# Reading a minibinder interface on a TonB-like domain

## The target and its site

The target is a TonB C-terminal domain-containing protein from the Klebsiella/Raoultella group, and the binder is a helical miniprotein of 73 residues.

Target sequence: MKIPIILLAVALAGCSARPVNTIKFPDRAYQYGVYGTVHVQYDVSNDGRIENIVVNDDDEGFFTKQIVNDMKHWRLEKGHPKKAQKLIVAFERDRVRAKGGFLEN

Starting binder: NEEVERLRGILYLLKIAAEQARNSPEEKKQLLPLVRAYVREALSEADEASPEDEAKLEEMIGQAIRIIRALQQ

Predicted starting complex, target first:
């Protein structure tokens, strides 16, 4: 019996234990066609939560609120606390990209 | 609303300053951070505004973004 590749792919995706931690493109920035790159510093608690988020280079203030709100919903593996982690978030015309941290674009 | 009218007055002055800076890279460079600070303040005000005031602030923010783009040419 052949198992269709689509059905197998769905089964594997359903078995994935790894959450996707994302940052959305802010609606107002998208509306105005505002793009940019910001540097984010944060801590990870023992509970796998993001704390102490700092963004210093959001010149017009379009991105920080979205970043903070989205990262509050991130869930990382418990028992691995970290301090002063760095994330570079690029808000581009057709995507949000990142380097560093635990963001999986 | 007092804050909306204050921000409207500031935007008017920024438009004049941007026109005066049109042919001066040095004046554009000096003005850019002021317009960026304006947008930051207007966004903060919009987050707390009534729906009626929010619409006014969004129009003003759009105008300020166009100024920023002009200053970056």
């Amino acid at each position: 019996m052949k198992i269709p590749i689509i059905l197998l792919a769905v089964a594997l995706a359903g078995c994935s234990a790894r959450p996707v931690n994302t940052i959305k493109f802010p609606d107002r920035a998208y509306q105005y066609g505002v793009y940019g790159t910001v540097h984010v510093q944060y801590d990870v608690s023992n509970d796998g939560r993001i704390e102490n988020i700092v963004v210093n280079d959001d010149d017009e203030g379009f991105f920080t609120k979205q970043i903070v709100n989205d990262m509050k919903h991130w869930r990382l593996e418990k028992g691995h606390p970290k301090k002063a982690q760095k994330l570079i978030v690029a808000f581009e015309r057709d995507r949000v990209r990142a380097k560093g941290g635990f963001l999986e674009n | 609303n007092e804050e909306v009218e204050r921000l409207r007055g500031i935007l008017y002055l920024l438009k004049i300053a941007a026109e005066q800076a049109r042919n001066s890279p040095e004046e554009k460079k000096q003005l850019l951070p002021l317009v960026r600070a304006y947008v930051r303040e207007a966004l903060s005000e919009a987050d707390e505004a009534s729906p009626e005031d929010e619409a006014k602030l969004e129009e003003m923010i759009g105008q300020a973004i166009r100024i920023i783009r002009a200053l970056q040419q």

The site combines the target's helical residues Arg28, Tyr32 and Lys65 with two loop segments, Gly33 to Val34 and Asp58 to Phe62. Helices 2 and 3 of the binder face it. All structures and binding outcomes here come from computation, and none has been measured.

Each trial mutates the working design, the best binder so far, and is compared with it. Mutated residues always belong to the binder.

## The middle of helix 2 and its neighbors

Trial 1 changes Leu43 to Lys, replacing a helix 2 side chain that rests against target Gly61 and Phe62. The variant is expected to be a weaker binder. It has no reliable modelled pose, so any reason is tentative, but a positive charge may be unwelcome so near target Arg28.

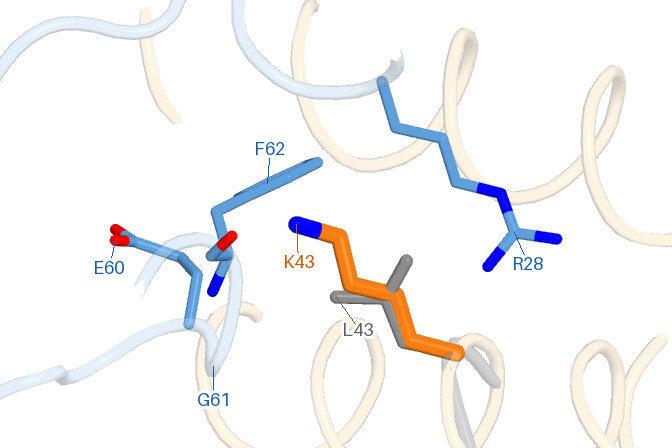
Leu43 to Lys, overlaid on the earlier pose near target Arg28, Gly61 and Phe62, with the old side chain gray, the new one orange and the target blue. These views use one predicted model apiece and draw its polar contacts as dashes; the text goes by what most predictions agree on, which may be fewer bonds.

Trial 2 combines Leu43 to Arg, Asp47 to Asn and Glu58 to Phe. Besides the leucine's contacts, this involves Asp47's salt bridges to target Arg28 and Lys65, and Glu58's salt bridge to Arg28 and backbone hydrogen bond to Tyr32. The result is a predicted loss, with uncertain placement. Adding a cation while removing two acids plausibly disfavors this basic patch.

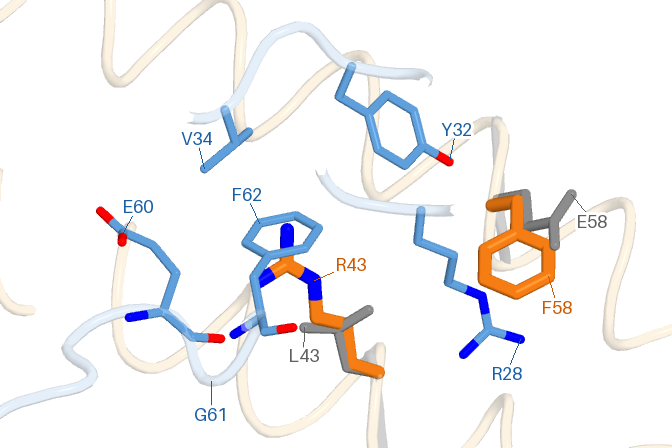
Leu43 to Arg and Glu58 to Phe, overlaid on the earlier pose near target Arg28, Tyr32 and Phe62.

Trial 3 makes Asp47 to Leu, Glu54 to Gly and Ile65 to Arg. Both acids pair with target Arg28, Asp47 also with Lys65, and the isoleucine touches target Val34 and Phe62. A weaker binder is expected. No dependable pose emerges; lost charge pairs, a helix-loosening glycine or an arginine on a greasy surface could each contribute.

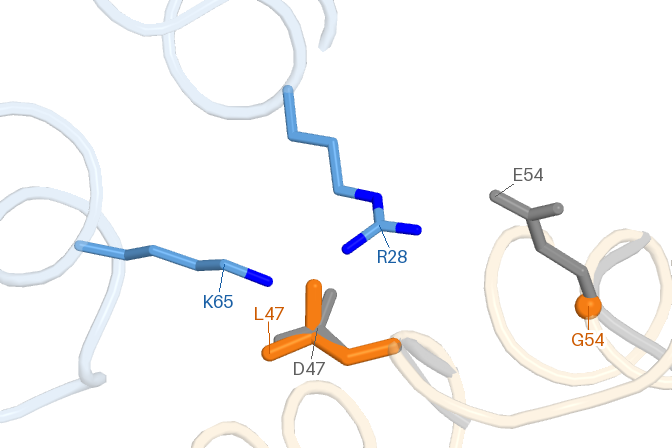
Asp47 to Leu and Glu54 to Gly, overlaid on the earlier pose beside target Arg28 and Lys65.

Trial 4 brings Arg36 to Lys, Ala46 to Asp and Ile61 to Phe. Arg36 forms salt bridges with target Asp59 and Glu60, Ala46 grazes target Arg28, and Ile61 leans on target Tyr32. This is a predicted loss. The binder's position is unresolved, leaving no contacts to explain it.

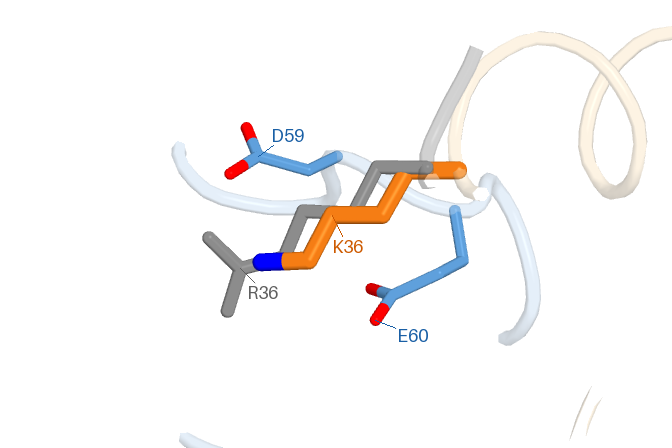
Arg36 to Lys beside target Asp59 and Glu60.

Trial 5 tests Asp47 to Asn alone, at the acid bridging target Arg28 and Lys65. The variant is expected to be a weaker binder, and its pose is doubtful. Asparagine keeps roughly the same shape without the charge, so the charge probably matters here.

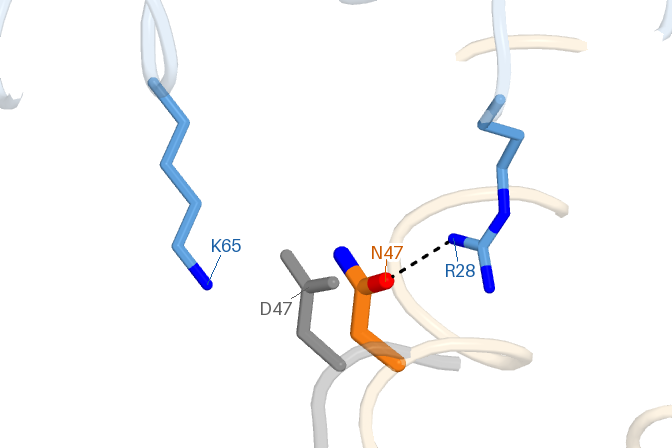
Asp47 to Asn beside target Arg28 and Lys65.

## Around target Tyr32 and the acidic loop

Trial 6 pairs Val39 to Ile with Arg69 to Lys. The valine sits against target Glu60 and Phe62, while the arginine hydrogen-bonds to the backbone of target Tyr32 and Gly33. Conservative as both are, they give a predicted loss. Without a trustworthy pose, the cause remains open.

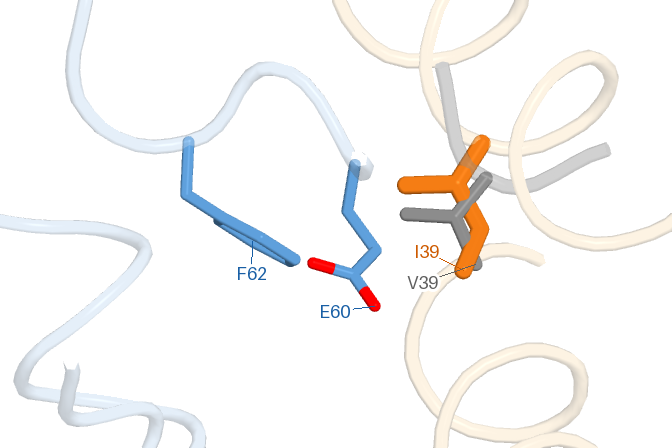
Val39 to Ile beside target Glu60 and Phe62.

Trial 7 makes Ala46 to Asn, at the fringe of target Arg28, and Ile61 to Ala, against target Tyr32. The pair is expected to make a weaker binder. The model cannot place it firmly, though trimming the isoleucine could leave a hydrophobic gap.

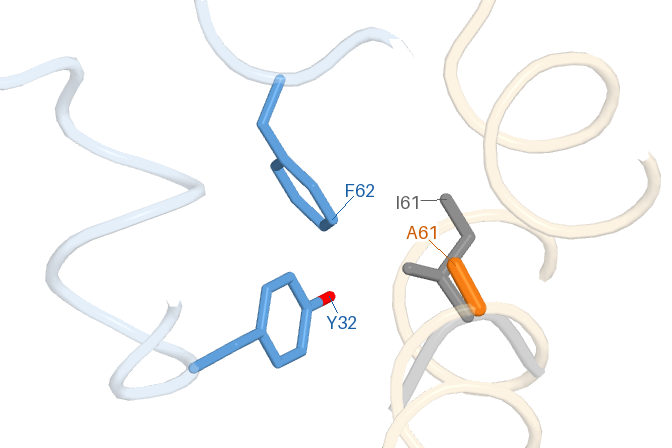
Ile61 to Ala, overlaid on the earlier pose near target Tyr32 and Phe62.

Trial 8 changes only Glu58 to Arg, reversing the charge of a residue that pairs with target Arg28 and bonds through backbone to Tyr32. A predicted loss follows, with no settled pose. Repulsion from target Arg28 is a likely reason.

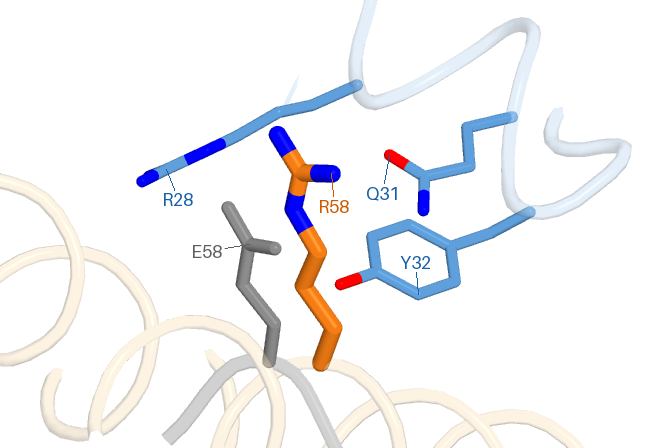
Glu58 to Arg near target Arg28, Gln31 and Tyr32.

Trial 9 combines Val39 to Ile, Glu54 to Arg and Glu59 to Asp. Val39 touches target Glu60 and Phe62, Glu54 pairs with target Arg28, and binder Glu59 makes no lasting contact. The variant is expected to be a weaker binder. Its placement is unreliable, but another arginine facing Arg28 is a reasonable suspect.

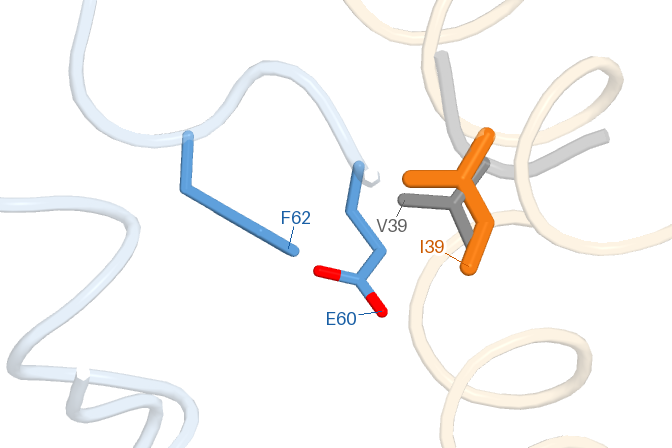
Val39 to Ile next to target Glu60 and Phe62.

Trial 10 makes Val39 to Asn, Arg40 to His and Glu58 to Arg. Val39 and Arg40 both touch target Glu60, Arg40 hydrogen-bonds to the target's Asp59 backbone, and Glu58 pairs with target Arg28. The outcome is a predicted loss, without a clear pose. Arg58 is unfavorable by itself, so this says little about the other two.

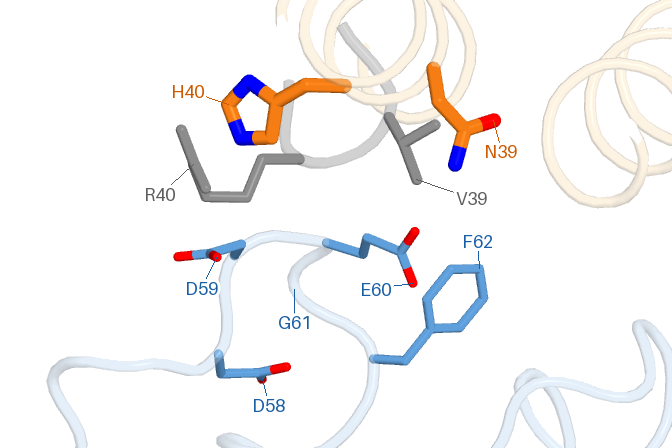
Arg40 to His and Val39 to Asn along the target loop from Asp58 to Phe62.

Trial 11 introduces Arg36 to Gln, Arg40 to Glu and Gly62 to Arg. Both original arginines engage target Asp59 and Glu60, while the glycine only brushes target Tyr32. A weaker binder is expected. The pose is uncertain, but Glu40 would plausibly be repelled by the acidic loop.

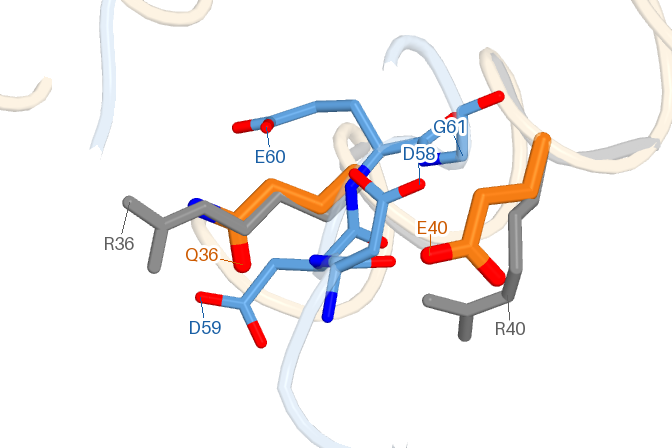
Arg40 to Glu and Arg36 to Gln, overlaid on the earlier pose near target Asp59 and Glu60.

## Where helix 2 crosses the loop

Trial 12 changes Leu43 to Gln, at the contact with target Gly61 and Phe62. The variant is expected to be a much stronger binder and becomes the working design. Gln43 still touches Phe62, lies against target Arg28, and hydrogen-bonds to both Arg28 and the target's Glu60 backbone. Binder Glu58 gains contacts with Arg28 and Tyr32, while Glu54 loses its salt bridge. A neutral amide probably suits this spot because it can both donate and accept hydrogen bonds, which leucine cannot.

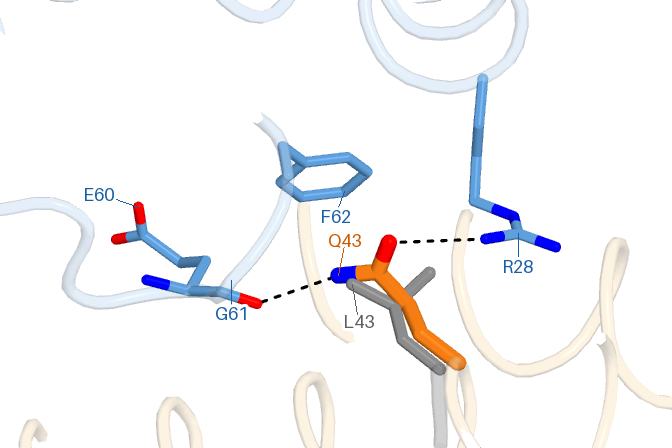
Leu43 to Gln among target Arg28, Glu60, Gly61 and Phe62.

Trial 13 replaces three arginines: Arg36 to Lys, Arg40 to Ala and Arg69 to His. The first two engage target Asp59 and Glu60, with Arg40 also touching Gly61, and Arg69 binds the backbone of target Tyr32 and Gly33. The predicted loss is large. Lys36 touches the acids without salt bridges, Ala40 keeps only Glu60 contacts, including a backbone hydrogen bond, and His69 disengages. Weakening both ends of the site probably adds up, though no mutation is isolated.

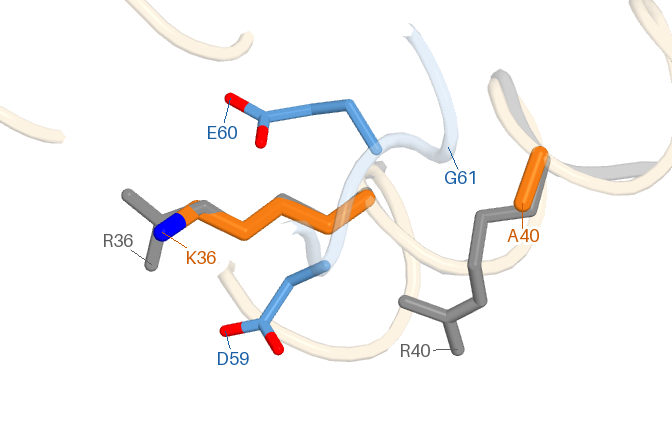
Arg40 to Ala and Arg36 to Lys beside target Asp59, Glu60 and Gly61.

Trial 14 makes Arg40 to Leu and Asp47 to Ile, at the contacts with the target's acidic loop and with its Arg28 and Lys65. The variant is expected to be a far weaker binder. No convincing pose remains, perhaps because hydrocarbon side chains cannot satisfy these polar partners.

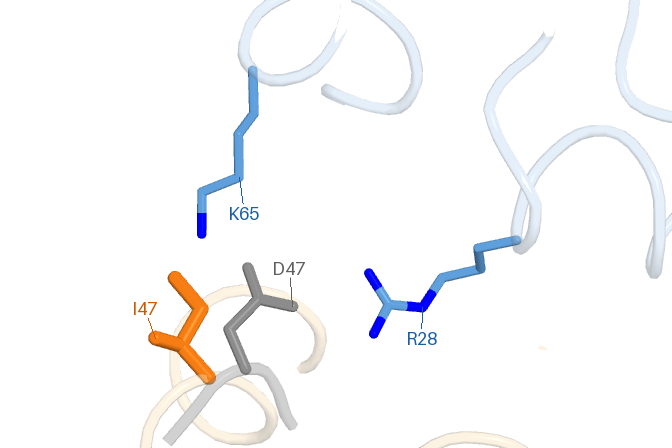
Asp47 to Ile, overlaid on the earlier pose beside target Arg28 and Lys65.

## Helix 3 and the aromatic patch

Trial 15 pairs Glu58 to Trp with Gln72 to Lys. Glu58 has a salt bridge to target Arg28 and hydrogen bonds to Tyr32; Gln72 has no regular partner. This is a predicted gain, and both mutations enter the working design. Trp58 spreads over target Arg28, Tyr32 and Phe62, keeping the backbone bond to Tyr32. Arg28 regains binder Glu54 but loses Gln43 and Asp47. Since Lys72 remains unengaged, tryptophan's broad packing is the likelier cause, although it is not tested alone.

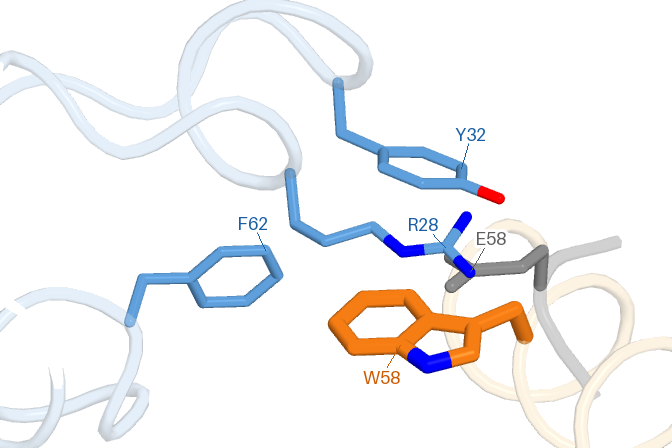
Glu58 to Trp among target Arg28, Tyr32 and Phe62.

Trial 16 combines Arg36 to Gln, Arg66 to Val and Ile68 to Leu. Arg36 pairs with target Asp59 and Glu60, Arg66 has no stable contact, and Ile68 now only skims Glu60. The variant is expected to be a stronger binder, and all three are carried forward. Gln36 touches both acids and hydrogen-bonds to Glu60, Leu68 settles against Glu60, and Val66 stays clear. Binder Lys72 now forms a salt bridge to Glu60. A closer fit around that glutamate may explain the result, with the credit undivided.

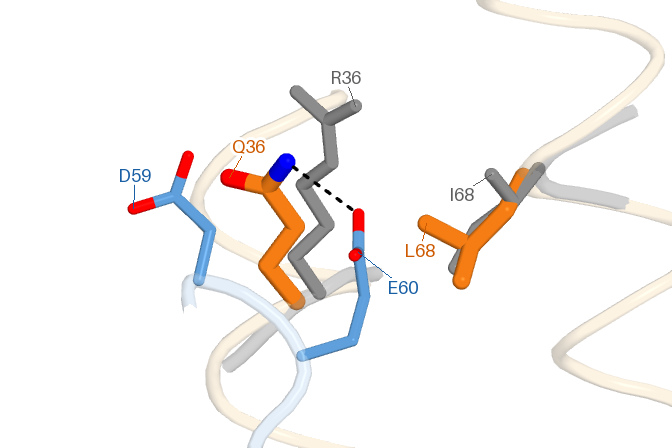
Arg36 to Gln and Ile68 to Leu beside target Asp59 and Glu60.

Trial 17 makes Glu2 to Ala, off the interface in helix 1, and Trp58 to Leu, where the ring covers target Arg28, Tyr32 and Phe62. Predicted binding is essentially unchanged, and the working design stays. Leu58 keeps the Arg28 contact and the backbone bond to Tyr32. Binder Glu54 loses its salt bridge, but Gln43 gains hydrogen bonds to target Arg28 and the Gly61 backbone, which may offset the reduced packing.

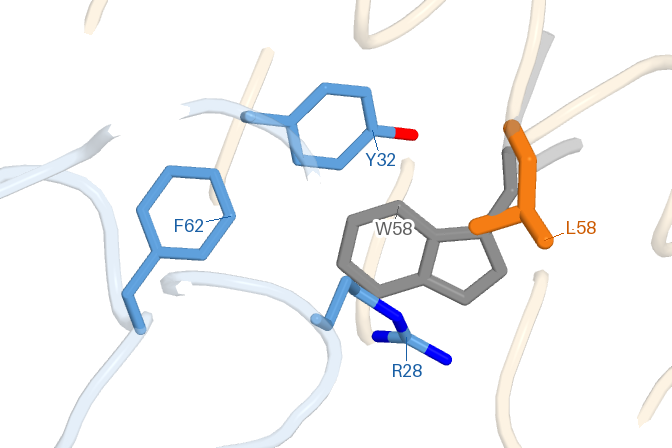
Trp58 to Leu among target Arg28, Tyr32 and Phe62.

## Contacts with the target's backbone

Trial 18 changes Gln43 to Ser, where the glutamine hydrogen-bonds to the target's Glu60 backbone and touches Phe62. A large predicted loss results. Ser43 makes no persistent contact, suggesting that polarity is useful here only with enough reach.

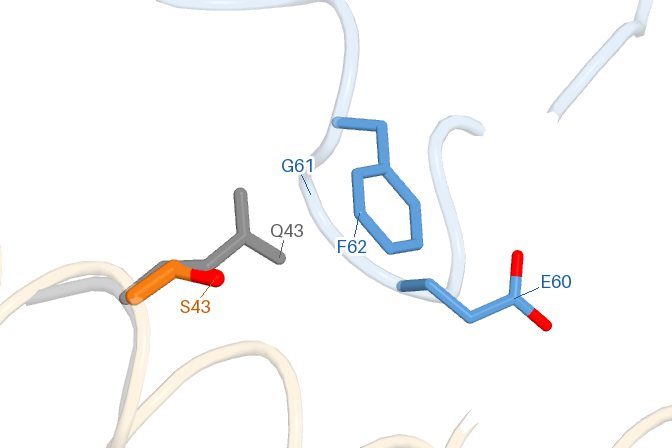
Gln43 to Ser near target Glu60, Gly61 and Phe62.

Trial 19 makes Gln43 to Tyr, Asp47 to Ser and Arg69 to Lys. The original residues bind, respectively, the target's Glu60 backbone and Phe62, its Lys65, and its Tyr32 and Gly33 backbone. The variant is expected to be a much weaker binder. Tyr43 touches Phe62 without the hydrogen bond, and Ser47 loses the salt bridge. Lys69 preserves its backbone bonds, so the other two are the likelier causes.

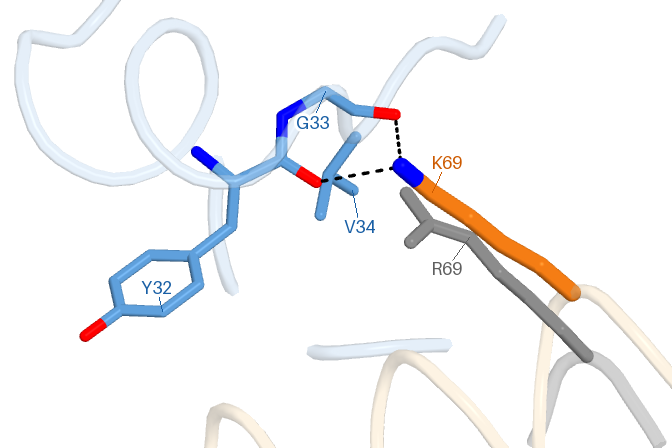
Arg69 to Lys beside target Tyr32, Gly33 and Val34.

## What the target wants

The best design is that of trial 16, carrying Gln36, Gln43, Trp58, Val66, Leu68 and Lys72. It has a confidently modelled interface and is expected to be a much stronger binder than the starting design.

Final binder: NEEVERLRGILYLLKIAAEQARNSPEEKKQLLPLVQAYVREAQSEADEASPEDEAKLWEMIGQAIVILRALKQ

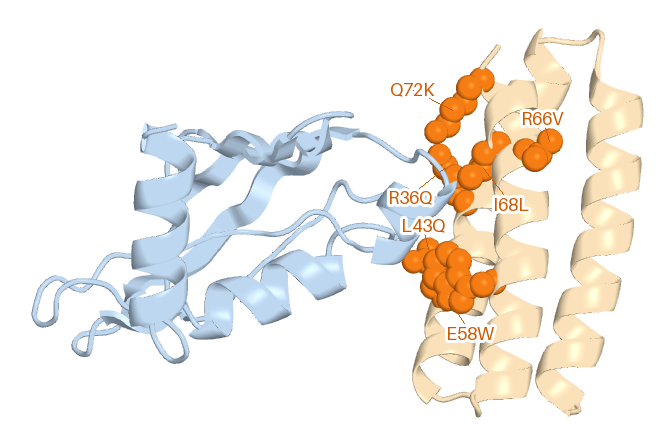
The whole final complex, with the target pale blue, the binder pale orange and side chains that differ from the start as orange spheres.

The predictions most clearly favor glutamine at binder position 43, neutral and long enough to reach the target's Glu60 backbone. They also favor an acid at 47, facing target Lys65. Position 58 accepts tryptophan or leucine against target Arg28, so an acid is not required there.

The remaining preferences rest on combined mutations and modelled contacts. Binder Val39, Ile61 and Ile65 supply hydrophobic cover for target Phe62, and Glu54 pairs with target Arg28. Binder Gln36, Arg40, Leu68 and Lys72 surround target Glu60, while Arg69 donates hydrogen bonds to the backbone of target Tyr32 and Gly33.

The predictions argue against positive charge near target Arg28, a short side chain at 43 and a neutralized 47. Less directly, they discourage giving up Arg40, since every variant that replaces it is a predicted loss.